Nanobody substitutions against Aspergillus stress response regulator protein 1

The target was stress response regulator protein 1 from Aspergillus, possibly a single domain of it.

Target sequence: MHILIVAHSEIDRHLLRKMCERLGCTVSTVDHGPRALDFLSNPCQRPDLILIDVVDPIMSGPQVTHILRTQPPFTTDAKLQNTPIIGLLEWPGTRGLSEDQRFGFSDFISKPARISHLRSQLRFWARKEIIPPAGLHGQPDILMRLRRGHRGPRSRI

Starting nanobody (VHH), numbered sequentially along the chain: QVQLVESGGGLVQAGGSLRLSCVVSGSISSLYLMGWYRQAPGKQRELVAAIFSDGFTYYVDSVKGRFTISKDNAKKTVYLQMNSLKPEDTADYFCNLVDLLRDLPPVWGQGTQVTVSS

A model of the two together, with the target as the first chain:
């Protein structure tokens, strides 16, 4: 399972890399949103899951995610459109996210990321589930939106 | 239970050197992060330097080139070599351990005071 980590902190990138590798993943890291978009513009670079900082001084996780879900050429890549995007929330004191900011995300993990939270997310998404039926309450239209922002088994927003 | 015992703090003149030690007792996994934090009077505790079990190191900009974090696996000890000390380095220094393979809270030492006189 190949993980892309988008995180501005050098220590966070190393910490997340080592935990994901220990869980049996291969890992690529970039340090901000524009580099993530550049990485993903290459169709040979298709991670199975993306971990991305929600807060970033250069380009926020919601901005990157919105581009990936709505802008060509990313929208024409079915594998990329089905790739889970997990937001990394600052802890403590991260303000709640608006519905617009949650758009396109599959789930969220609060920092500091714990090995149990990462393991749960990786196991859940490794089963290639398209839309978990128990994750949200709402309308059929929200299910189409939620393929990109669905809450996983450990979401705590 | 994992415990951390710091030592090596004291009073030193500006431009001097100190070496802090943090001895780990108890069982830790093969993947961990240890760090040195400091807290000056009236300020929040801040990270100074960190070392991963694989030897990767991180430093905050204010100490780069002056401080060196290292470890001795046989002695289960992490060191902070502090050179070219400045009065602004005066603080309580705390050792921290996070076991990355165990879902446990971070472990803190008791702290050791470093005072740098001008």

None of these binders was made or assayed, and all structures and binding effects are predictions.

1. The binder with p.Asp54Asn/p.Leu101Met was predicted to be a far weaker hit than the baseline, the starting nanobody. Asp54 in CDR2 had formed a hydrogen bond to target His14 and a salt bridge to Lys18, while Leu101 in CDR3 lay against target Arg22. The new design could not be placed reliably on the target. Losing the negative charge was a plausible cause, but the two substitutions were not separated.

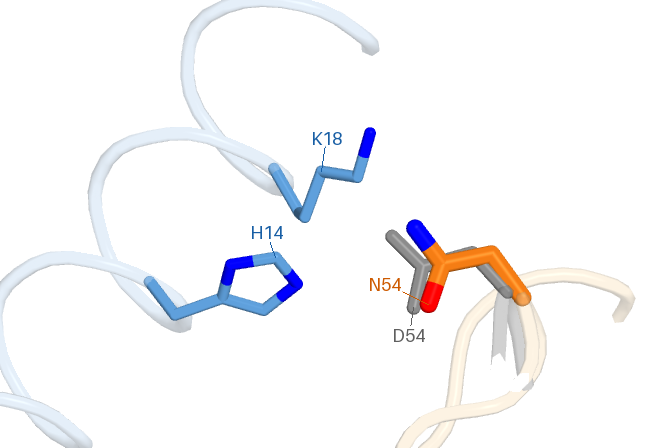
The p.Asp54Asn variant laid onto the earlier pose near His14 and Lys18, with the old side chain gray, the new one orange and target residues blue. Dashes in these pictures mark polar contacts in a single prediction; the text follows the consensus of the predictions, so the two can differ.

2. According to the structural model, p.Leu31Ile/p.Phe56Tyr sharply decreased binding. Leu31 in CDR1 had rested on target Lys18, and Phe56 in CDR2 on target Glu10 and His14. Shifting a branch point and adding a hydroxyl are modest changes, yet no dependable binding mode emerged. The contacts did not reveal which substitution was responsible, and the baseline stayed.

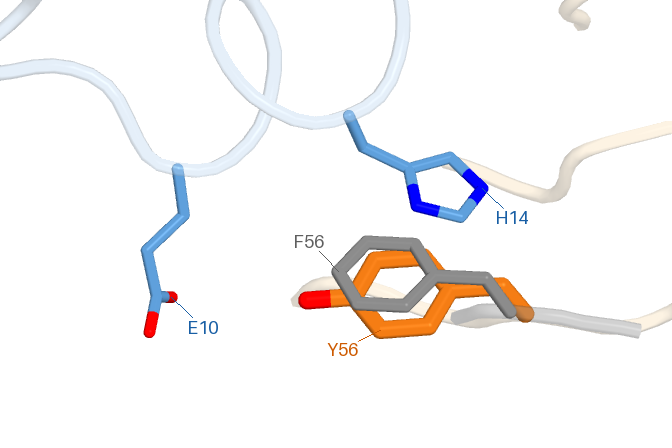
Binder p.Phe56Tyr with target Glu10 and His14.

3. Under p.Leu33Tyr/p.Leu104Ala, interaction with the target was predicted to be favoured, and this design became the baseline. Leu33 in CDR1 had packed against target Ile11, whereas Tyr33 only grazed Leu15. In CDR3, the backbone of Leu104 had hydrogen-bonded to target Arg114, but Ala104 made no lasting contact. These losses did not explain the gain, and neither substitution could be credited alone.

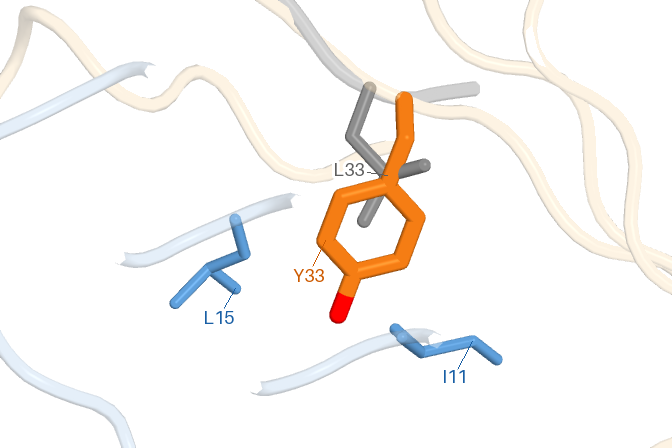
Binder p.Leu33Tyr with target Ile11 and Leu15.

4. For p.Tyr58Lys/p.Leu101Ile, the computed binding verdict was strongly unfavourable. In the baseline, Tyr58 in CDR2 covered target Glu10 and Ile11, and Leu101 touched target Arg22 and Ile115. The design had no trustworthy placement and was dropped. Lysine might in principle pair with Glu10, but it lacks the ring's broad packing surface. That loss, the altered branching at 101, or both may have mattered.

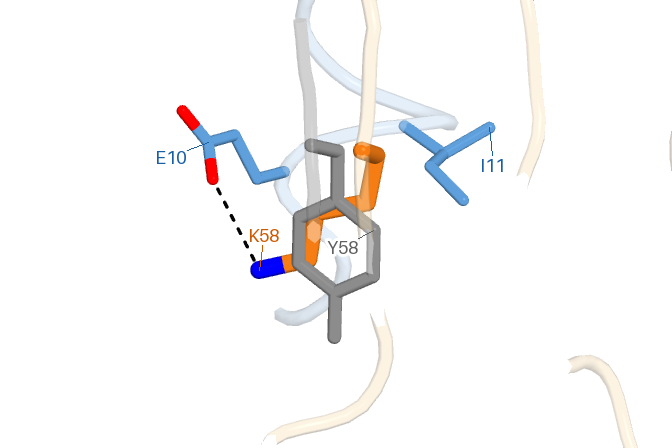
Binder p.Tyr58Lys with target Glu10 and Ile11.

5. The pair p.Phe52Met/p.Phe56Arg severely impaired predicted binding and was not kept. Phe52 in CDR2 had sat against target Ile11, His14 and Leu15, with Phe56 on Glu10 and His14. With both rings replaced by flexible chains, the binder had no convincing position on the target. This suggested that the helical surface suited aromatic packing, although the share of each ring was unresolved.

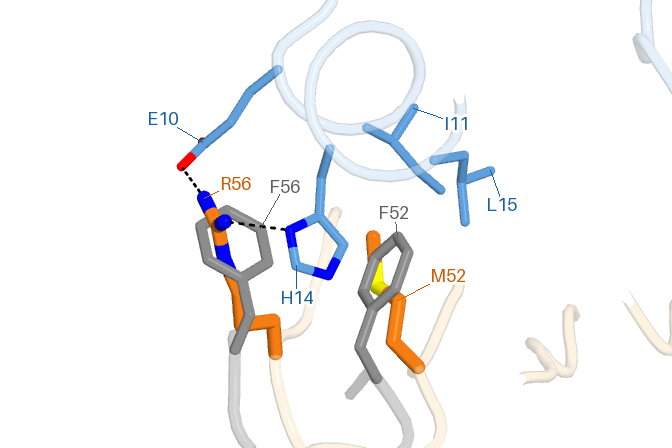
Binder p.Phe52Met/p.Phe56Arg with target Glu10, Ile11, His14 and Leu15.

6. In mutant p.Val98Arg, modelled target binding was enhanced. Val98 in CDR3 had made no persistent contact, whereas Arg98 hydrogen-bonded to the backbone of Ala113 in a target loop. Arginine is long and can donate hydrogen bonds to a backbone carbonyl, so it probably bridged a gap that valine could not. This single substitution was carried into the baseline.

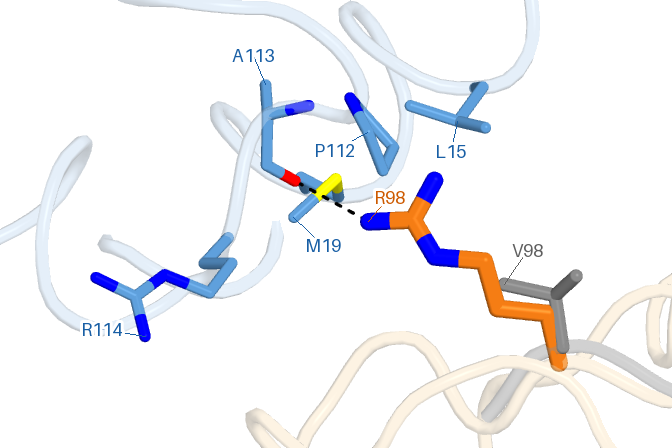
Binder p.Val98Arg with target Leu15, Met19, Pro112, Ala113 and Arg114.

7. The binder with p.Ser30Asp/p.Tyr33Leu was a stronger predicted hit and replaced the baseline. Ser30 in CDR1 had only brushed target Arg22, but Asp30 formed a salt bridge with it, and binder Leu31 now packed against the same arginine. Tyr33 had by then no stable contact, and the restored Leu33 lightly touched target Ile11 and Leu15. The new charge pair was a likely contributor, though its effect was not separated from the reversion.

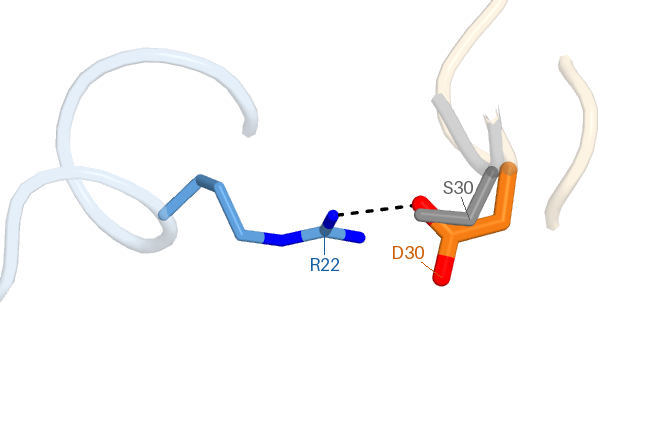
Binder p.Ser30Asp with target Arg22.

8. In the structural model, p.Asp30Asn/p.Leu101Tyr decreased binding, so the baseline stood. Asn30 still reached target Arg22, but through a neutral hydrogen bond in place of the salt bridge. Tyr101 lay against Arg22 as leucine had. The result was consistent with a preference for negative charge at 30, although the bulkier ring at 101 could also have carried a cost.

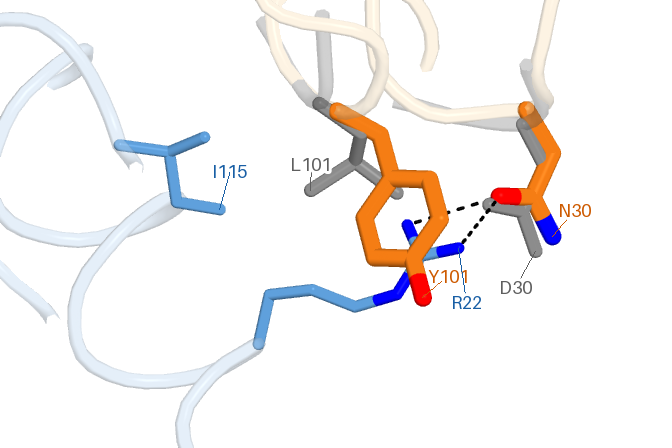
Binder p.Asp30Asn/p.Leu101Tyr with target Arg22 and Ile115.

9. With p.Asp103Leu, interaction with the target was predicted to be heavily disfavoured. Asp103 in CDR3 had packed against target Arg114 and hydrogen-bonded to both the side chain and backbone of Ser116. Leu103 merely skimmed those residues and was rejected. Leucine has a similar branched shape but no side-chain acceptors, which suggested that this site depended on polar bonding.

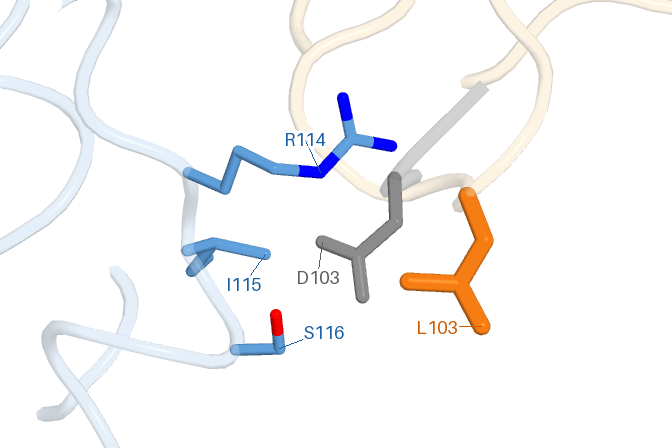
Binder p.Asp103Leu with target Arg114, Ile115 and Ser116.

10. Looking at p.Phe52Asp, the predicted verdict on binding was unfavourable, and the baseline was retained. Asp52 gained a hydrogen bond to target His14 but gave up the ring's packing on Ile11, His14 and Leu15. Nearby, binder Asp54 lost its own bond to His14 and Phe56 lost contact with target Glu10, while Leu33 settled against Leu15. A small charged group appeared to be a poor match for this largely nonpolar patch.

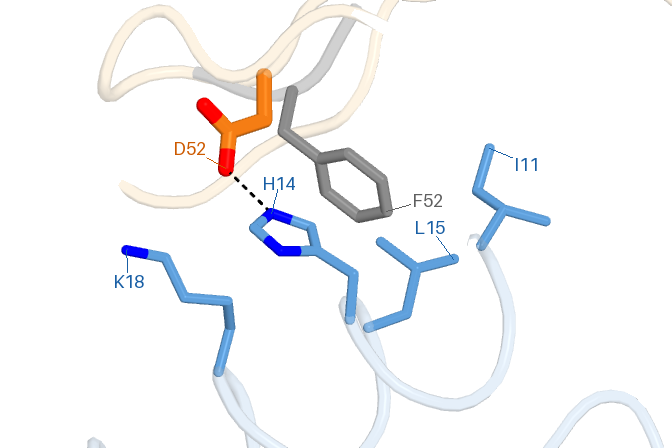
Binder p.Phe52Asp with target Ile11, His14, Leu15 and Lys18.

11. The combination p.Leu31Ile/p.Leu101Tyr impaired modelled binding and was set aside. Leu31 had contacted target Lys18 and Arg22, whereas Ile31 contacted Met19 and Arg22. Tyr101 kept Arg22 and added target Ile115, and binder Asp30 gained packing on Arg22. However, Asp103 lost its hydrogen bond to the target Ser116 backbone. The added packing may not have made up for that loss and the move away from Lys18, but neither substitution was isolated.

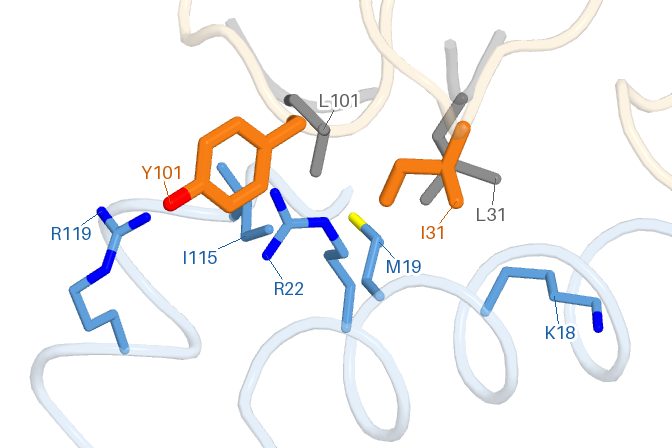
Binder p.Leu31Ile/p.Leu101Tyr with target Lys18, Met19, Arg22 and Ile115.

12. In mutant p.Ala104Gly, predicted target binding was roughly preserved. Neither alanine nor glycine at this CDR3 position held a contact with the target. Neighbouring Asp103 gained a hydrogen bond to the backbone of target Ile115, without a clear overall benefit. The methyl group at 104 seemed to matter little, and the baseline kept alanine.

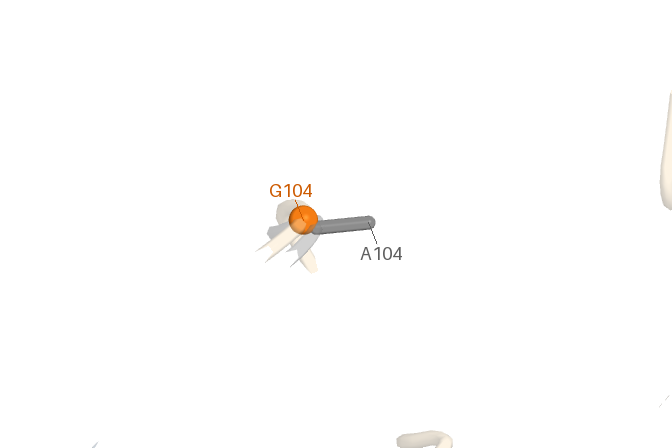
Binder p.Ala104Gly, with no target residue close enough to be drawn.

13. The binder with p.Leu100Thr was computed to be a weaker hit than the baseline and was not adopted. Leu100 in CDR3 had packed against target Leu15 and Met19, and Thr100 touched the same residues, so the contacts alone did not account for the drop. Threonine is shorter and carries a hydroxyl, and it probably covered this hydrophobic surface less well.

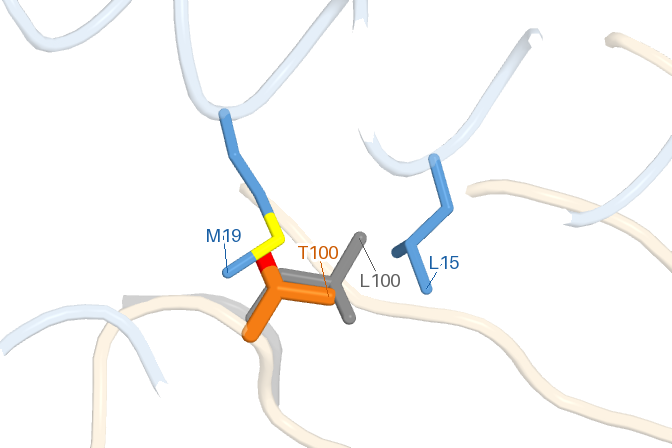
Binder p.Leu100Thr with target Leu15 and Met19.

14. According to the model, p.Asp103Gln decreased binding, leaving the baseline in place. Gln103 retained a hydrogen bond to target Ser116 but lost aspartate's bond to the Ser116 backbone and its packing on Arg114. The penalty was smaller than with leucine, suggesting that a polar group recovered part of the interaction. The shorter, charged aspartate still appeared to fit best.

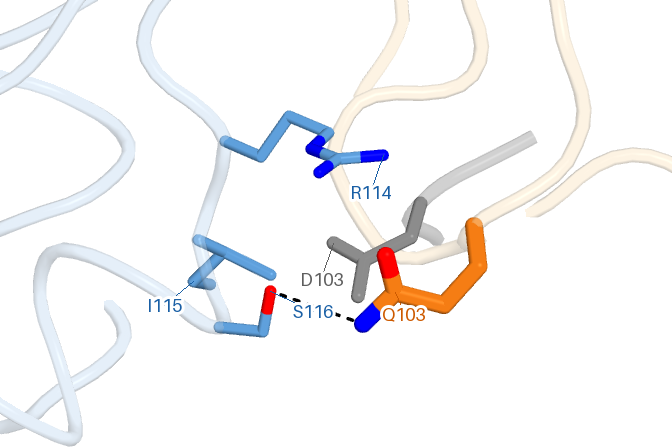
Binder p.Asp103Gln with target Arg114, Ile115 and Ser116.

15. Under p.Arg102Leu/p.Asp103Gly, the predicted interaction was disfavoured, and the design was discarded. Arg102 in CDR3 had only just reached target Ile115, while Asp103 had engaged Arg114 and Ser116. Neither replacement kept a contact, and binder Arg98 also lost its bond to the target Ala113 backbone. Removing Asp103 may have loosened the loop, in line with the other substitutions there, though Leu102 could have contributed.

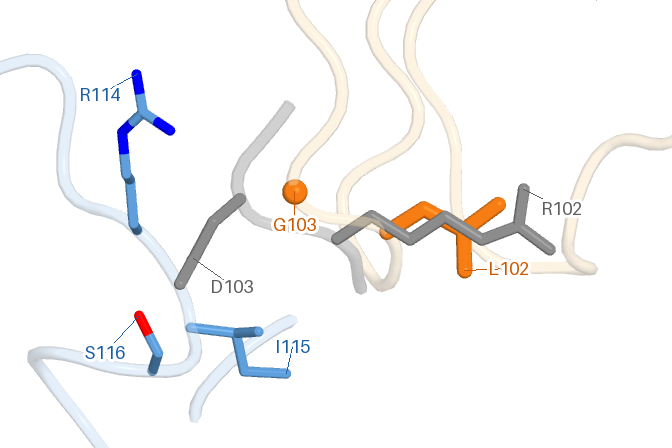
Binder p.Arg102Leu/p.Asp103Gly with target Arg114, Ile115 and Ser116.

16. For p.Phe52Leu, the modelled binding verdict was unfavourable, and the baseline held. Leu52 kept target His14 and Leu15 but no longer reached Ile11. Binder Leu33 and Phe56 picked up Ile11, and Leu33 also packed on Leu15, while Leu100 lost its contact with Leu15. Together with the aspartate result, this suggested that position 52 needed the size and shape of the ring as well as nonpolar character.

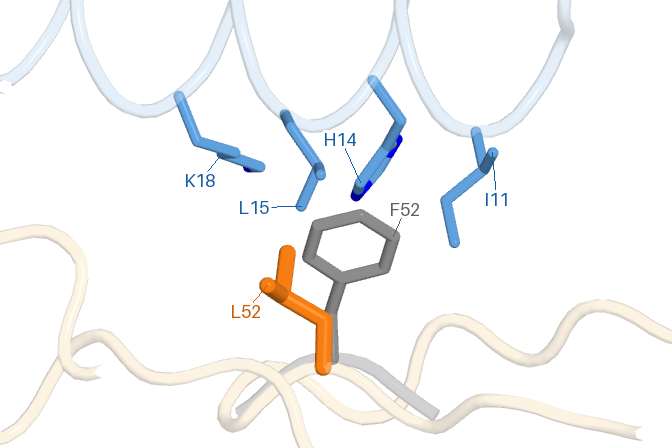
Binder p.Phe52Leu with target Ile11, His14, Leu15 and Lys18.

The best overall was design 7, which differed from the start by p.Ser30Asp/p.Val98Arg/p.Leu104Ala, with position 33 back at leucine. It was predicted to bind far better than the starting nanobody, through a confidently modelled interface.

Final sequence: QVQLVESGGGLVQAGGSLRLSCVVSGSISDLYLMGWYRQAPGKQRELVAAIFSDGFTYYVDSVKGRFTISKDNAKKTVYLQMNSLKPEDTADYFCNLRDLLRDAPPVWGQGTQVTVSS

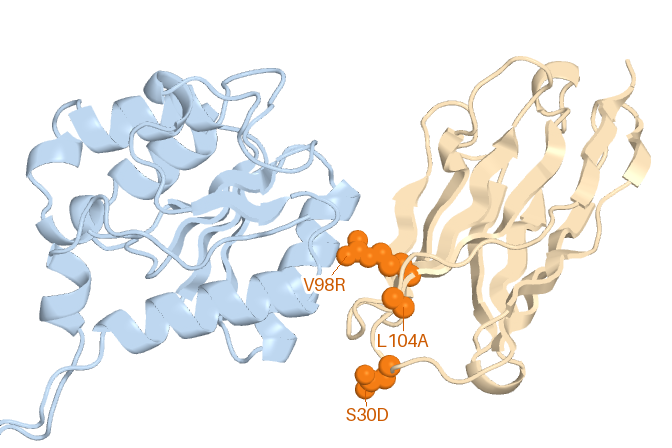
The whole final complex, with the target pale blue, the binder pale orange and side chains that differ from the start shown as orange spheres.

Along the target's helical face, the predictions favoured nonpolar packing flanked by acidic residues. Binder Phe52 suited target Ile11, His14 and Leu15, and binder Leu100 suited Leu15 and Met19, with single substitutions supporting both choices. Binder Phe56 and Tyr58 covered the Glu10 end, Leu31 and Leu101 lay against target Arg22, and Asp54 and Asp30 paired with target Lys18 and Arg22, respectively. These six positions were only changed in pairs, so their individual preferences were less certain.

Around target Ala113 to Ser116, the predictions favoured hydrogen bonding: a long donor, binder Arg98, for the Ala113 backbone and a short acidic acceptor, binder Asp103, for Ser116. Position 104 tolerated either alanine or glycine. The modelled outcomes argued against replacing the CDR2 aromatics, neutralizing the interface aspartates, putting small polar residues on the hydrophobic patch and, especially, placing a nonpolar side chain at 103.